# Design review: a minibinder against a lipocalin-like protein

The target was a lipocalin-like protein from Flavobacteriaceae.

Target sequence: MKNILKNTLLILVSIMLFNCADDDNNENTGQNDIIGEWRLTSGSFYNGADKFAFFNEDNTLDILRETTDNFKGNYHTSYTIDGSEITIEGLSQSGSITYTYILENGILALTSEFTSATLEKVASNTPILSDWITPLEIQEEGNAPWEGSVDIAFNYNKTQLLYGTTNGGDYIALISPTTFKEVGQITTTRAAYAVEVEKYSGSDKYIFQSDNGFDRFYGYFENINTLGVTSAALGSWIKGLASVNNTQIWVASSNQARLYLYNYFTMEIEDSIALEVQPKGLDYQNGLLYVCDGNFLHKCQTTPNFEVIESYGISNFKIKGAAFDGTNFWVNGYNSNEEVYKIIKTNLTL

Starting binder: MSVKLSPKDERRLFNAFHARYEQLDDMSQDMLKDNYKSGKWTKEDVGKEILEKVKLPKGIKLTPEELMEKFVEFFDENKDKLFAGRL

Folding the sequences together gives this model.
């Protein structure tokens, strides 16, 4: 179960390499000819920046998107074929879309009431998935004890995860990374949304959090639990915080689709980056900013210009936050297949 | 008719609506936005989609009609924020 989607993705790549098929024997069913990887050459499935579609043998479909600033997106759903029509489930029971399709010579043409698209079958030896996304392997996982969390962080000595309790209580939960159970709390007067630990080697480091429904973040001295930072207004849905050093923090202002580099000693915004996505949880390691959005953890440079360098993904898992344990990245988020929130230790290293 | 919740319970309920919206994939979020903005869907149609699988916070007990009323309040307050930054 936990590895089924990774195995399905690997099987699809193998099937494409093995079945680079043939193409002139299939007009009477269409269904077997459609299975595989396809690149969009024009249009879109619905009105997005669609790049690839993967029609799987199990009647699932993955549509991959990319913004102009290289954030990846995806859509995972099911499809059925009836004659010359493909029906794709979109929104719940009210959102399916039916396309008339033509499939000839490795070209797939789709038409619906909303849009049209043309796709070209991917050649068997093309490593599109490895050029598009880097799949994350799950090393350990557990159900999260709280729903709706948007960010996570390790404590200084990497023995506990700080976890936001956006729907639960006015505290930051402390979670064992070995049992995935809540083992403690940092009591605040606020419903923790994003959480972070200041990168400072001294004993009086800040624990940062945003507060759901408020337009700023807060820093509390860890050892005495005393408020020491109240930021300027940075947006009403701050869903990510990533400490850079003992003066600077990256802030994901999701409702503004924007990242801020904020100096909490001078109280100044030192950089501001508009995005085509609403950024979620953040982590900062070795001069790189890791930004969560959709099913992806995006490794980004912030200098000299902002750029998405590489995107890492887990099928059917909306990544909300990320943290680094000194060796591996961990993510939290929502597994849409199991319909539960999870915490996952991944294989990703620096 | 008008549902009364404490400010804290209302905030928790609105967070649950927001969390359910965020569980939707990108295409579903785009379709929801486009259907509403084009007039194909009312606020209540958007609410039907979100409320189908929303998980209510502990201690909040509302009828389906009361829940829809609260969703409409949430949506009226937050739709521009929900739709910001979409392709």
């Amino acid at each position: 179960m936990k590895n089924i989607l990774k195995n399905t993705l690997l099987i699809l790549v193998s099937i494409m390499l093995f079945n680079c098929a043939d193409d002139d024997n299939n007009e009477n069913t269409g269904q077997n000819d459609i299975i595989g990887e396809w690149r969009l050459t024009s249009g879109s499935f619905y009105n997005g920046a669609d790049k690839f579609a993967f029609f799987n043998e199990d009647n699932t479909l993955d549509i991959l998107r990319e913004t102009t600033d290289n954030f990846k997106g995806n859509y995972h759903t099911s499809y059925t074929i009836d004659g010359s029509e493909i029906t794709i489930e979109g929104l719940s029971q009210s959102g399916s879309i039916t396309y008339t399709y033509i499939l000839e010579n490795g070209i797939l043409a789709l038409t619906s009431e909303f849009t049209s698209a043309t796709l070209e079958k991917v050649a068997s030896n093309t490593p599109i998935l490895s050029d598009w996304i880097t799949p994350l392997e799950i090393q350990e996982e557990g159900n999260a004890p709280w729903e709706g969390s948007v960010d996570i962080a390790f404590n200084y000595n990497k023995t506990q995860l700080l976890y936001g309790t956006t729907n639960g209580g006015d505290y930051i939960a402390l979670i064992s990374p070995t049992t995935f159970k809540e083992v403690g709390q940092i009591t605040t007067t606020r419903a923790a949304y994003a959480v972070e630990v200041e990168k400072y080697s001294g004993s009086d480091k800040y624990i940062f959090q945003s507060d759901n429904g408020f337009d700023r973040f807060y820093g509390y001295f860890e050892n005495i639990n005393t408020l020491g930072v109240t930021s300027a207004a940075l947006g009403s849905w701050i869903k990510g915080l990533a400490s850079v050093n003992n003066t600077q923090i990256w802030v994901a202002s999701s409702n503004q689709a924007r990242l801020y580099l904020y100096n909490y000693f001078t109280m100044e915004i030192e950089d501001s980056i508009a995005l085509e996505v609403q950024p979620k949880g953040l982590d900062y390691q070795n001069g790189l900013l890791y930004v969560c959005d959709g099913n992806f953890l995006h490794k980004c440079q912030t200098t000299p210009n902002f750029e998405v360098i590489e995107s890492y993904g887990i099928s059917n898992f909306k990544i909300k936050g990320a943290a680094f344990d000194g060796t591996n990245f961990w993510v939290n988020g929502y597994n849409s297949n199991e319909e539960v929130y999870k915490i996952i230790k991944t294989n990703l290293t620096l | 008719m008008s549902v009364k919740l404490s400010p804290k319970d209302e905030r928790r309920l609105f967070n649950a609506f927001h969390a359910r919206y965020e569980q939707l994939d990108d295409m579903s979020q785009d379709m929801l936005k486009d259907n509403y903005k084009s007039g194909k869907w009312t606020k209540e149609d958007v609410g039907k989609e979100i409320l189908e699988k929303v998980k209510l916070p502990k201690g909040i007990k509302l009828t389906p009609e009361e829940l829809m009323e609260k969703f409409v309040e949430f949506f009226d307050e937050n739709k521009d924020k929900l739709f910001a930054g979409r392709l």

All structures and binding effects here are model predictions and may differ from experimental measurements.

## Helices 1 and 3 and the patch around target Trp237

Step 1 applied R11V/A19F/E49R/E52Y to the starting binder, the first baseline. In helix 1, Arg11 formed a salt bridge with target Asp211, and Ala19 grazed target Gly148 and Tyr341. In helix 3, Glu49 and Glu52 hydrogen-bonded to target Ser92. The variant showed poorer predicted binding and was dropped. Phe19 settled against target Gly148, Thr166 and Tyr193, but the salt bridge and the Ser92 bonds disappeared, which probably outweighed the added packing.

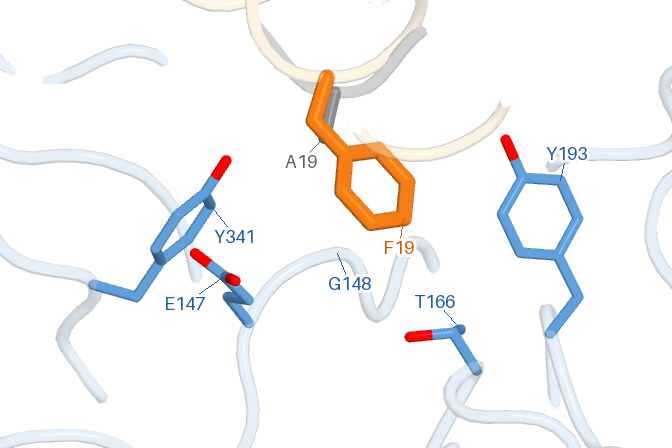
A19F, with the old side chain in gray, the new in orange, and target residues including Gly148, Thr166 and Tyr193 in blue. Each close-up shows one of several predicted models, with close polar atoms joined by dashes; a bond that most other predictions lack is treated as absent in the text.

Step 2 made R12K/N35Q/E49D/K81F. Arg12 bonded to the backbone of target Gly168, Asn35 had no stable partner, and Glu49 lay against target Leu91 and Ser92. Lys81, in helix 4, rested on target Trp237 and Asn255 and made a backbone hydrogen bond to target Gln278. According to the model, the set likely diminished binding. Phe81 kept the packing without the bond, Lys12 only brushed the target, and binder Asn78 and Leu82 left Trp237. These losses may explain the decline, although Asp49 still held Ser92 and Gln35 reached target Phe114.

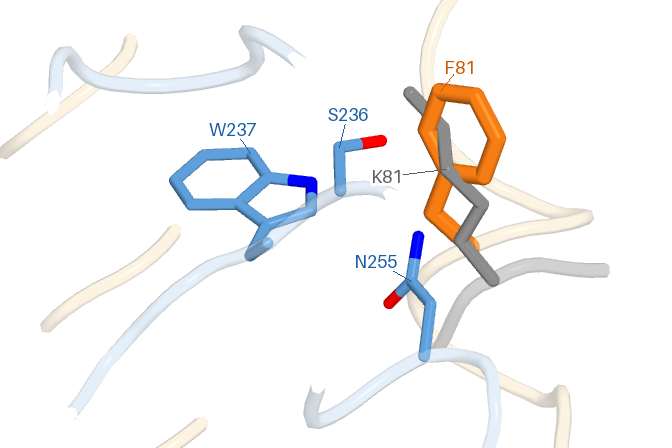
K81F beside target Ser236, Trp237 and Asn255.

Step 3 tried R12Q/H18L in helix 1, replacing the arginine at target Gly168 and a histidine that lay on target Trp237 and hydrogen-bonded to target Tyr193 and Lys239. The computed verdict was a loss. Gln12 preserved the Gly168 bond, while Leu18 retained only the tryptophan contact. A leucine side chain cannot hydrogen-bond, so leaving those polar partners unsatisfied was a plausible cost.

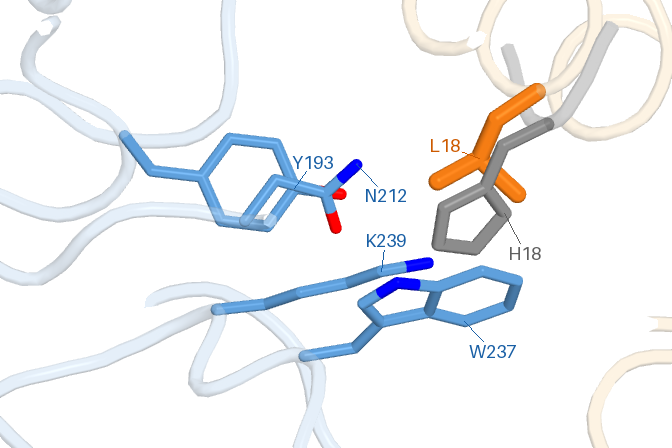
H18L among target Tyr193, Asn212, Trp237 and Lys239.

Step 4 introduced L32F/K81D. Leu32, in helix 2, lightly touched target Leu91, and Lys81 lay across target Trp237 and Asn255. The variant showed far poorer predicted binding. It could not be placed reliably on the target, so no contacts explained the result. Aspartate reverses lysine's charge and lacks its long aliphatic stem, but the bulkier Phe32 could also have contributed.

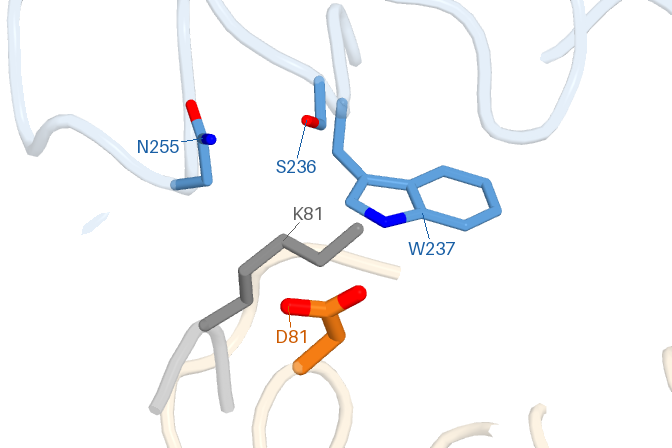
K81D with target Ser236, Trp237 and Asn255.

Step 5 combined N15S/A84I. Asn15, in helix 1, bonded to target Asn212 and the backbone of target Thr166, while Ala84, in the tail, made a backbone bond to target Gln278. The model suggested little effect on binding, and the baseline stayed. Ser15 kept the Asn212 bond, and Ile84 added packing that included target Trp237, Lys239 and Ser254. Binder Lys8 and Arg11 lost their salt bridges, possibly cancelling any benefit.

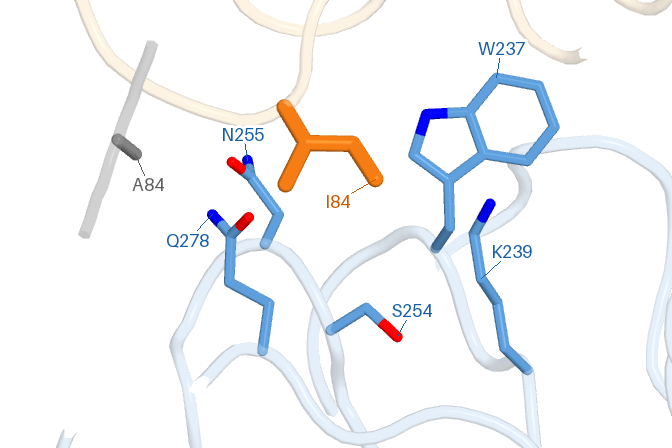
A84I near target Trp237, Ser254 and Gln278, with the old binder laid onto the new pose.

Step 6 made K81F/L82R, changing neighbouring helix 4 residues that both leaned on target Trp237. The predicted verdict was a loss. Phe81 found no lasting contact, Arg82 made only a backbone bond to Trp237, and binder Asn78 came away. Although binder Phe14 now met the tryptophan, this apparently did not replace the packing from helix 4.

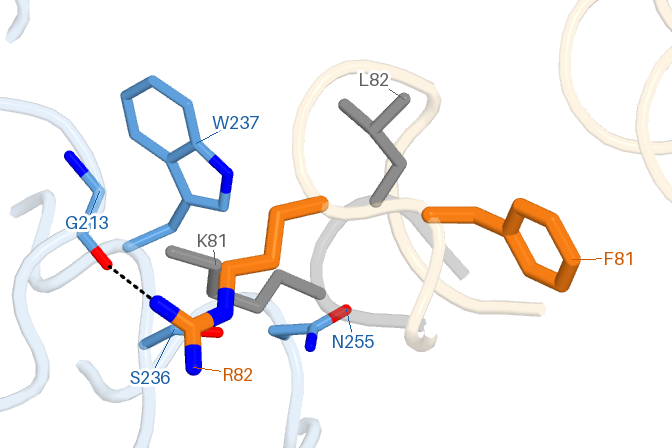
K81F/L82R near target Ser236, Trp237 and Asn255, with the old binder laid onto the new pose.

## The turn into helix 2

Step 7 introduced Q23E/M27L. Gln23, at the end of helix 1, touched target Tyr334 and hydrogen-bonded to target Tyr341. Met27, in helix 2, sat against target Tyr46 and Tyr75. The variant showed better predicted binding and became the baseline. Glu23 kept its contacts and added packing against Tyr341, while Leu27 held both of methionine's partners. A carboxylate may accept the tyrosine's hydrogen bond more strongly, and leucine has less flexibility to lose on binding, but neither substitution was tested alone.

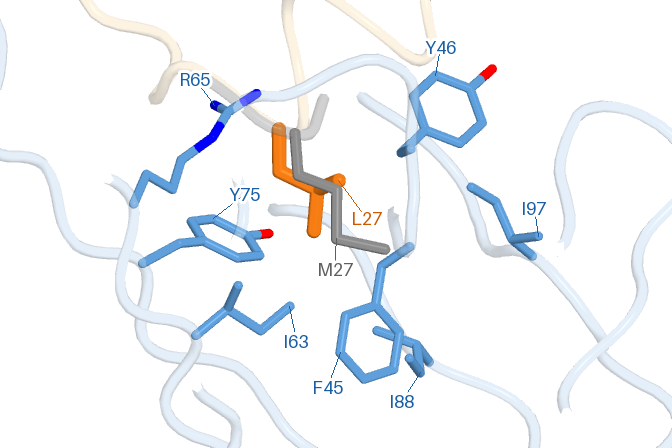
M27L among target residues including Tyr46, Tyr75, Ile88 and Ile97.

Step 8 made D25P/D26N. Asp25, in the turn, rested against target Tyr75, and Asp26, opening helix 2, sat near the like charge of target Asp293. From what the model said, the pair likely enhanced binding, and both were carried forward. Pro25 only skimmed target Lys318, whereas Asn26 bonded to target Asn74 and Lys318 and lay against Tyr75. Exchanging repulsion for hydrogen bonds was a likely reason, and proline may also have stiffened the turn.

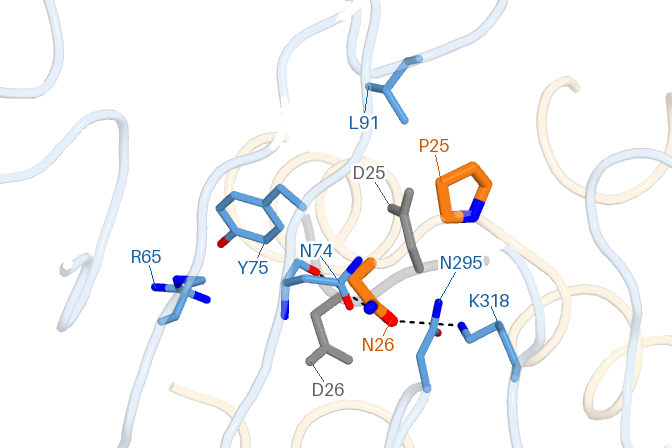
D25P/D26N near target Asn74, Tyr75, Asn295 and Lys318.

## The surfaces facing target Trp237 and Leu91

Step 9 tried Q29W/K81G. Gln29, in helix 2, had marginal contact with target Lys318. Lys81 now hydrogen-bonded to target Ser236, besides contacting target Trp237, Asn255 and Gln278. The computed verdict was a large loss, with no dependable bound structure to inspect. Glycine removes the side chain and tends to destabilize helices, which could account for it, though the large Trp29 might also have interfered.

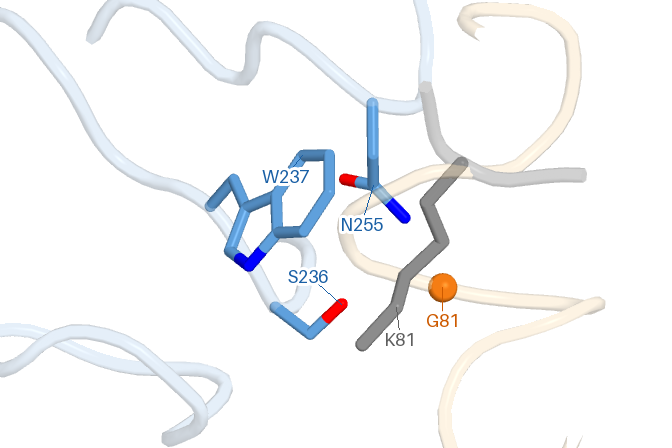
K81G beside target Ser236, Trp237 and Asn255, with the variant laid onto the earlier design's pose.

Step 10 combined A19N/W41Y. Ala19 sat at the fringe of target Gly148 and Tyr341, and Trp41, in the loop after helix 2, covered target Leu91. The variant showed essentially unchanged predicted binding and was not kept. Asn19 made only glancing contacts, and Tyr41 still covered Leu91, suggesting that either aromatic ring could serve there.

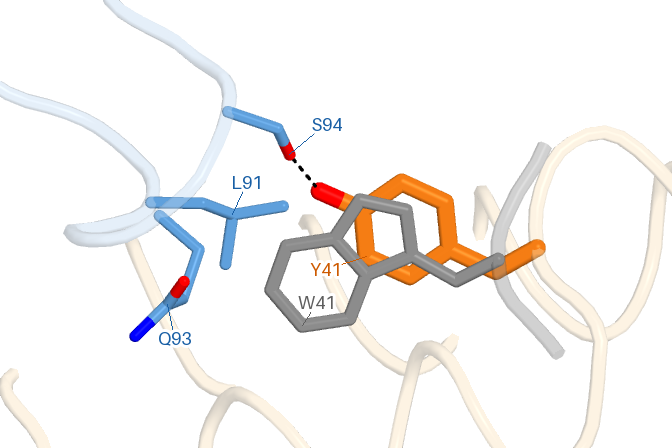
W41Y beside target Leu91, Gln93 and Ser94.

Step 11 made H18E/D34N. His18 contacted target Tyr193, Trp237 and Lys239, while Asp34, in helix 2, both touched and hydrogen-bonded to target Tyr46. The model indicated that binding likely stayed about the same, so the baseline stood. Glu18 remained on Trp237 and formed a salt bridge with Lys239 but lacked the Tyr193 bond. Asn34 added a bond to target Asn47. These polar exchanges may have roughly balanced.

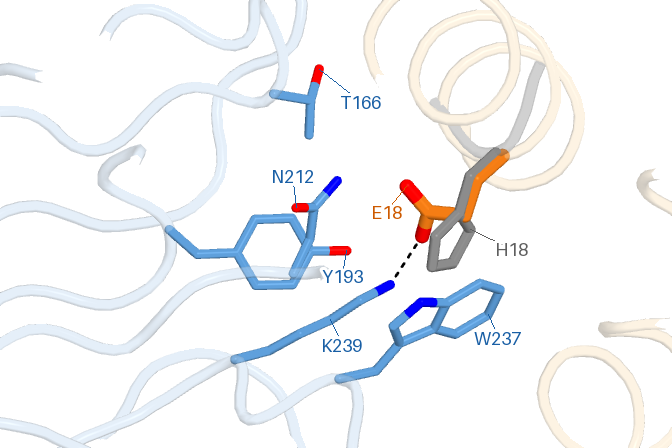
H18E among target Thr166, Tyr193, Asn212, Trp237 and Lys239.

Step 12 applied N15G/E49I. Asn15 bonded to target Thr166 and Asn212, and Glu49 lay against target Leu91 while bonding to target Ser92. The modelled verdict was a loss. Gly15 scarcely reached target Asn167, and Ile49 nestled against target Leu91, Gln93 and Ser94. Both positions gave up their hydrogen bonds, which nonpolar contact apparently could not replace.

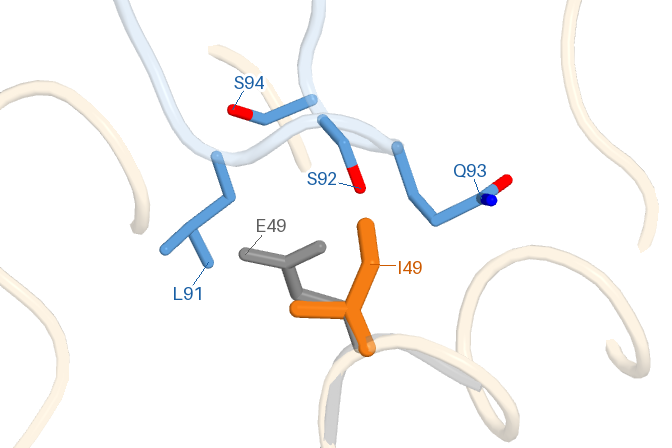
E49I beside target Leu91, Ser92, Gln93 and Ser94.

Step 13 tried H18E/L32I, replacing the histidine bonded to target Tyr193 and Lys239 and the leucine that grazed target Leu91. The variant showed about the same predicted binding and was set aside. Glu18 this time held both the Tyr193 bond and the Lys239 salt bridge, and Ile32 sat more firmly on Leu91. The contacts did not explain why no gain followed.

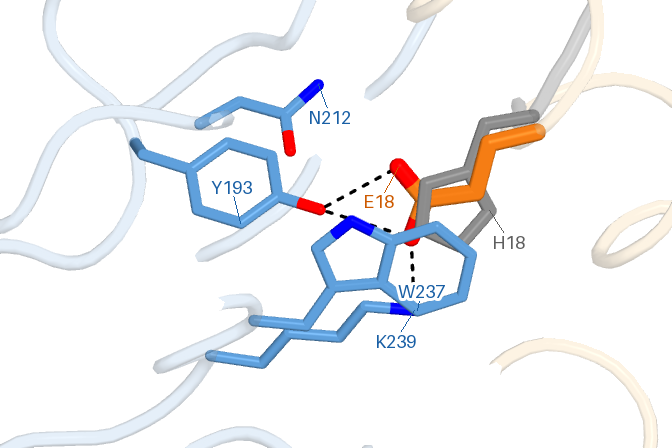
H18E with target Tyr193, Asn212, Trp237 and Lys239.

## Helices 1 and 2 and the tail

Step 14 combined H18E/S28T/D34N/L87F. His18 contacted target Tyr193, Trp237 and Lys239. In helix 2, Ser28 bonded to the backbone of target Gly90, and Asp34 to target Tyr46. The terminal Leu87 touched only target Thr67. According to the model, the set likely enhanced binding, and it became the baseline.

Phe87 spread across a broad target patch including Ala49, Arg65, Lys72 and Val277, and its backbone paired with that of target Glu276. Thr28 kept serine's bond and added packing against target Gly90 and Leu91. Glu18 kept histidine's partners and bonded to target Asn212, while Asn34 again reached target Asn47. Since H18E/D34N had been neutral in step 11, the gain probably depended on the added packing from Thr28, Phe87 or both.

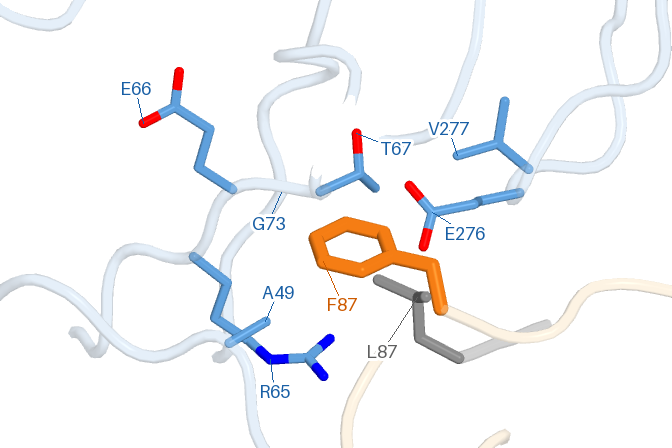
L87F among target residues including Ala49, Arg65, Thr67, Glu276 and Val277.

## The whole interface

The best design came from step 14 and carried H18E/Q23E/D25P/D26N/M27L/S28T/D34N/L87F. It was predicted to bind far better than the starting binder, with a confidently modelled interface.

Final binder: MSVKLSPKDERRLFNAFEARYEELPNLTQDMLKNNYKSGKWTKEDVGKEILEKVKLPKGIKLTPEELMEKFVEFFDENKDKLFAGRF

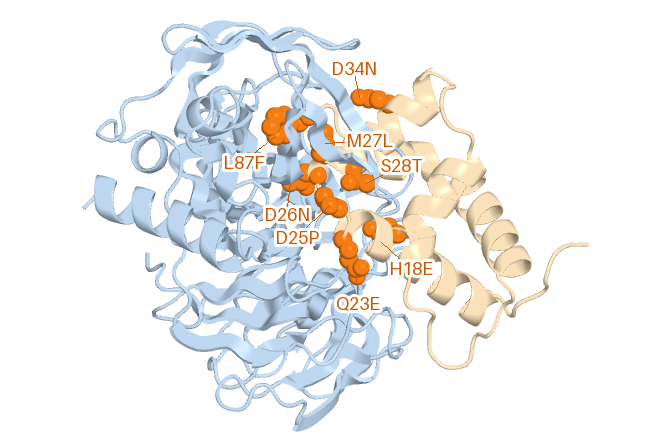
The final complex, with the target in pale blue, the binder in pale orange and the changed side chains as orange spheres.

The predictions favored polar side chains along binder helix 1: Lys8, Arg11 and Arg12 facing target Asp170 and Asp211, hydrogen-bonding residues at 15 and 18, Glu22 against target Lys239 and Lys320, and Glu23 at target Tyr341. Entering helix 2, they favored proline at 25 together with a neutral amide at 26. Binder Leu27, Thr28, Met31 and an aromatic ring at 41 suited the target surface around Tyr46, Tyr75 and Leu91, and an aromatic residue at 87 suited the patch by target Thr67.

The predictions also favored retaining binder Glu49 at target Ser92 and binder Lys81 across target Trp237. Every variant that replaced either fared worse, although each also carried other substitutions. The changes to avoid, on this computed evidence, were those that removed hydrogen bonds at binder positions 15, 18 and 49, and above all aspartate or glycine at 81, which accompanied the largest predicted losses.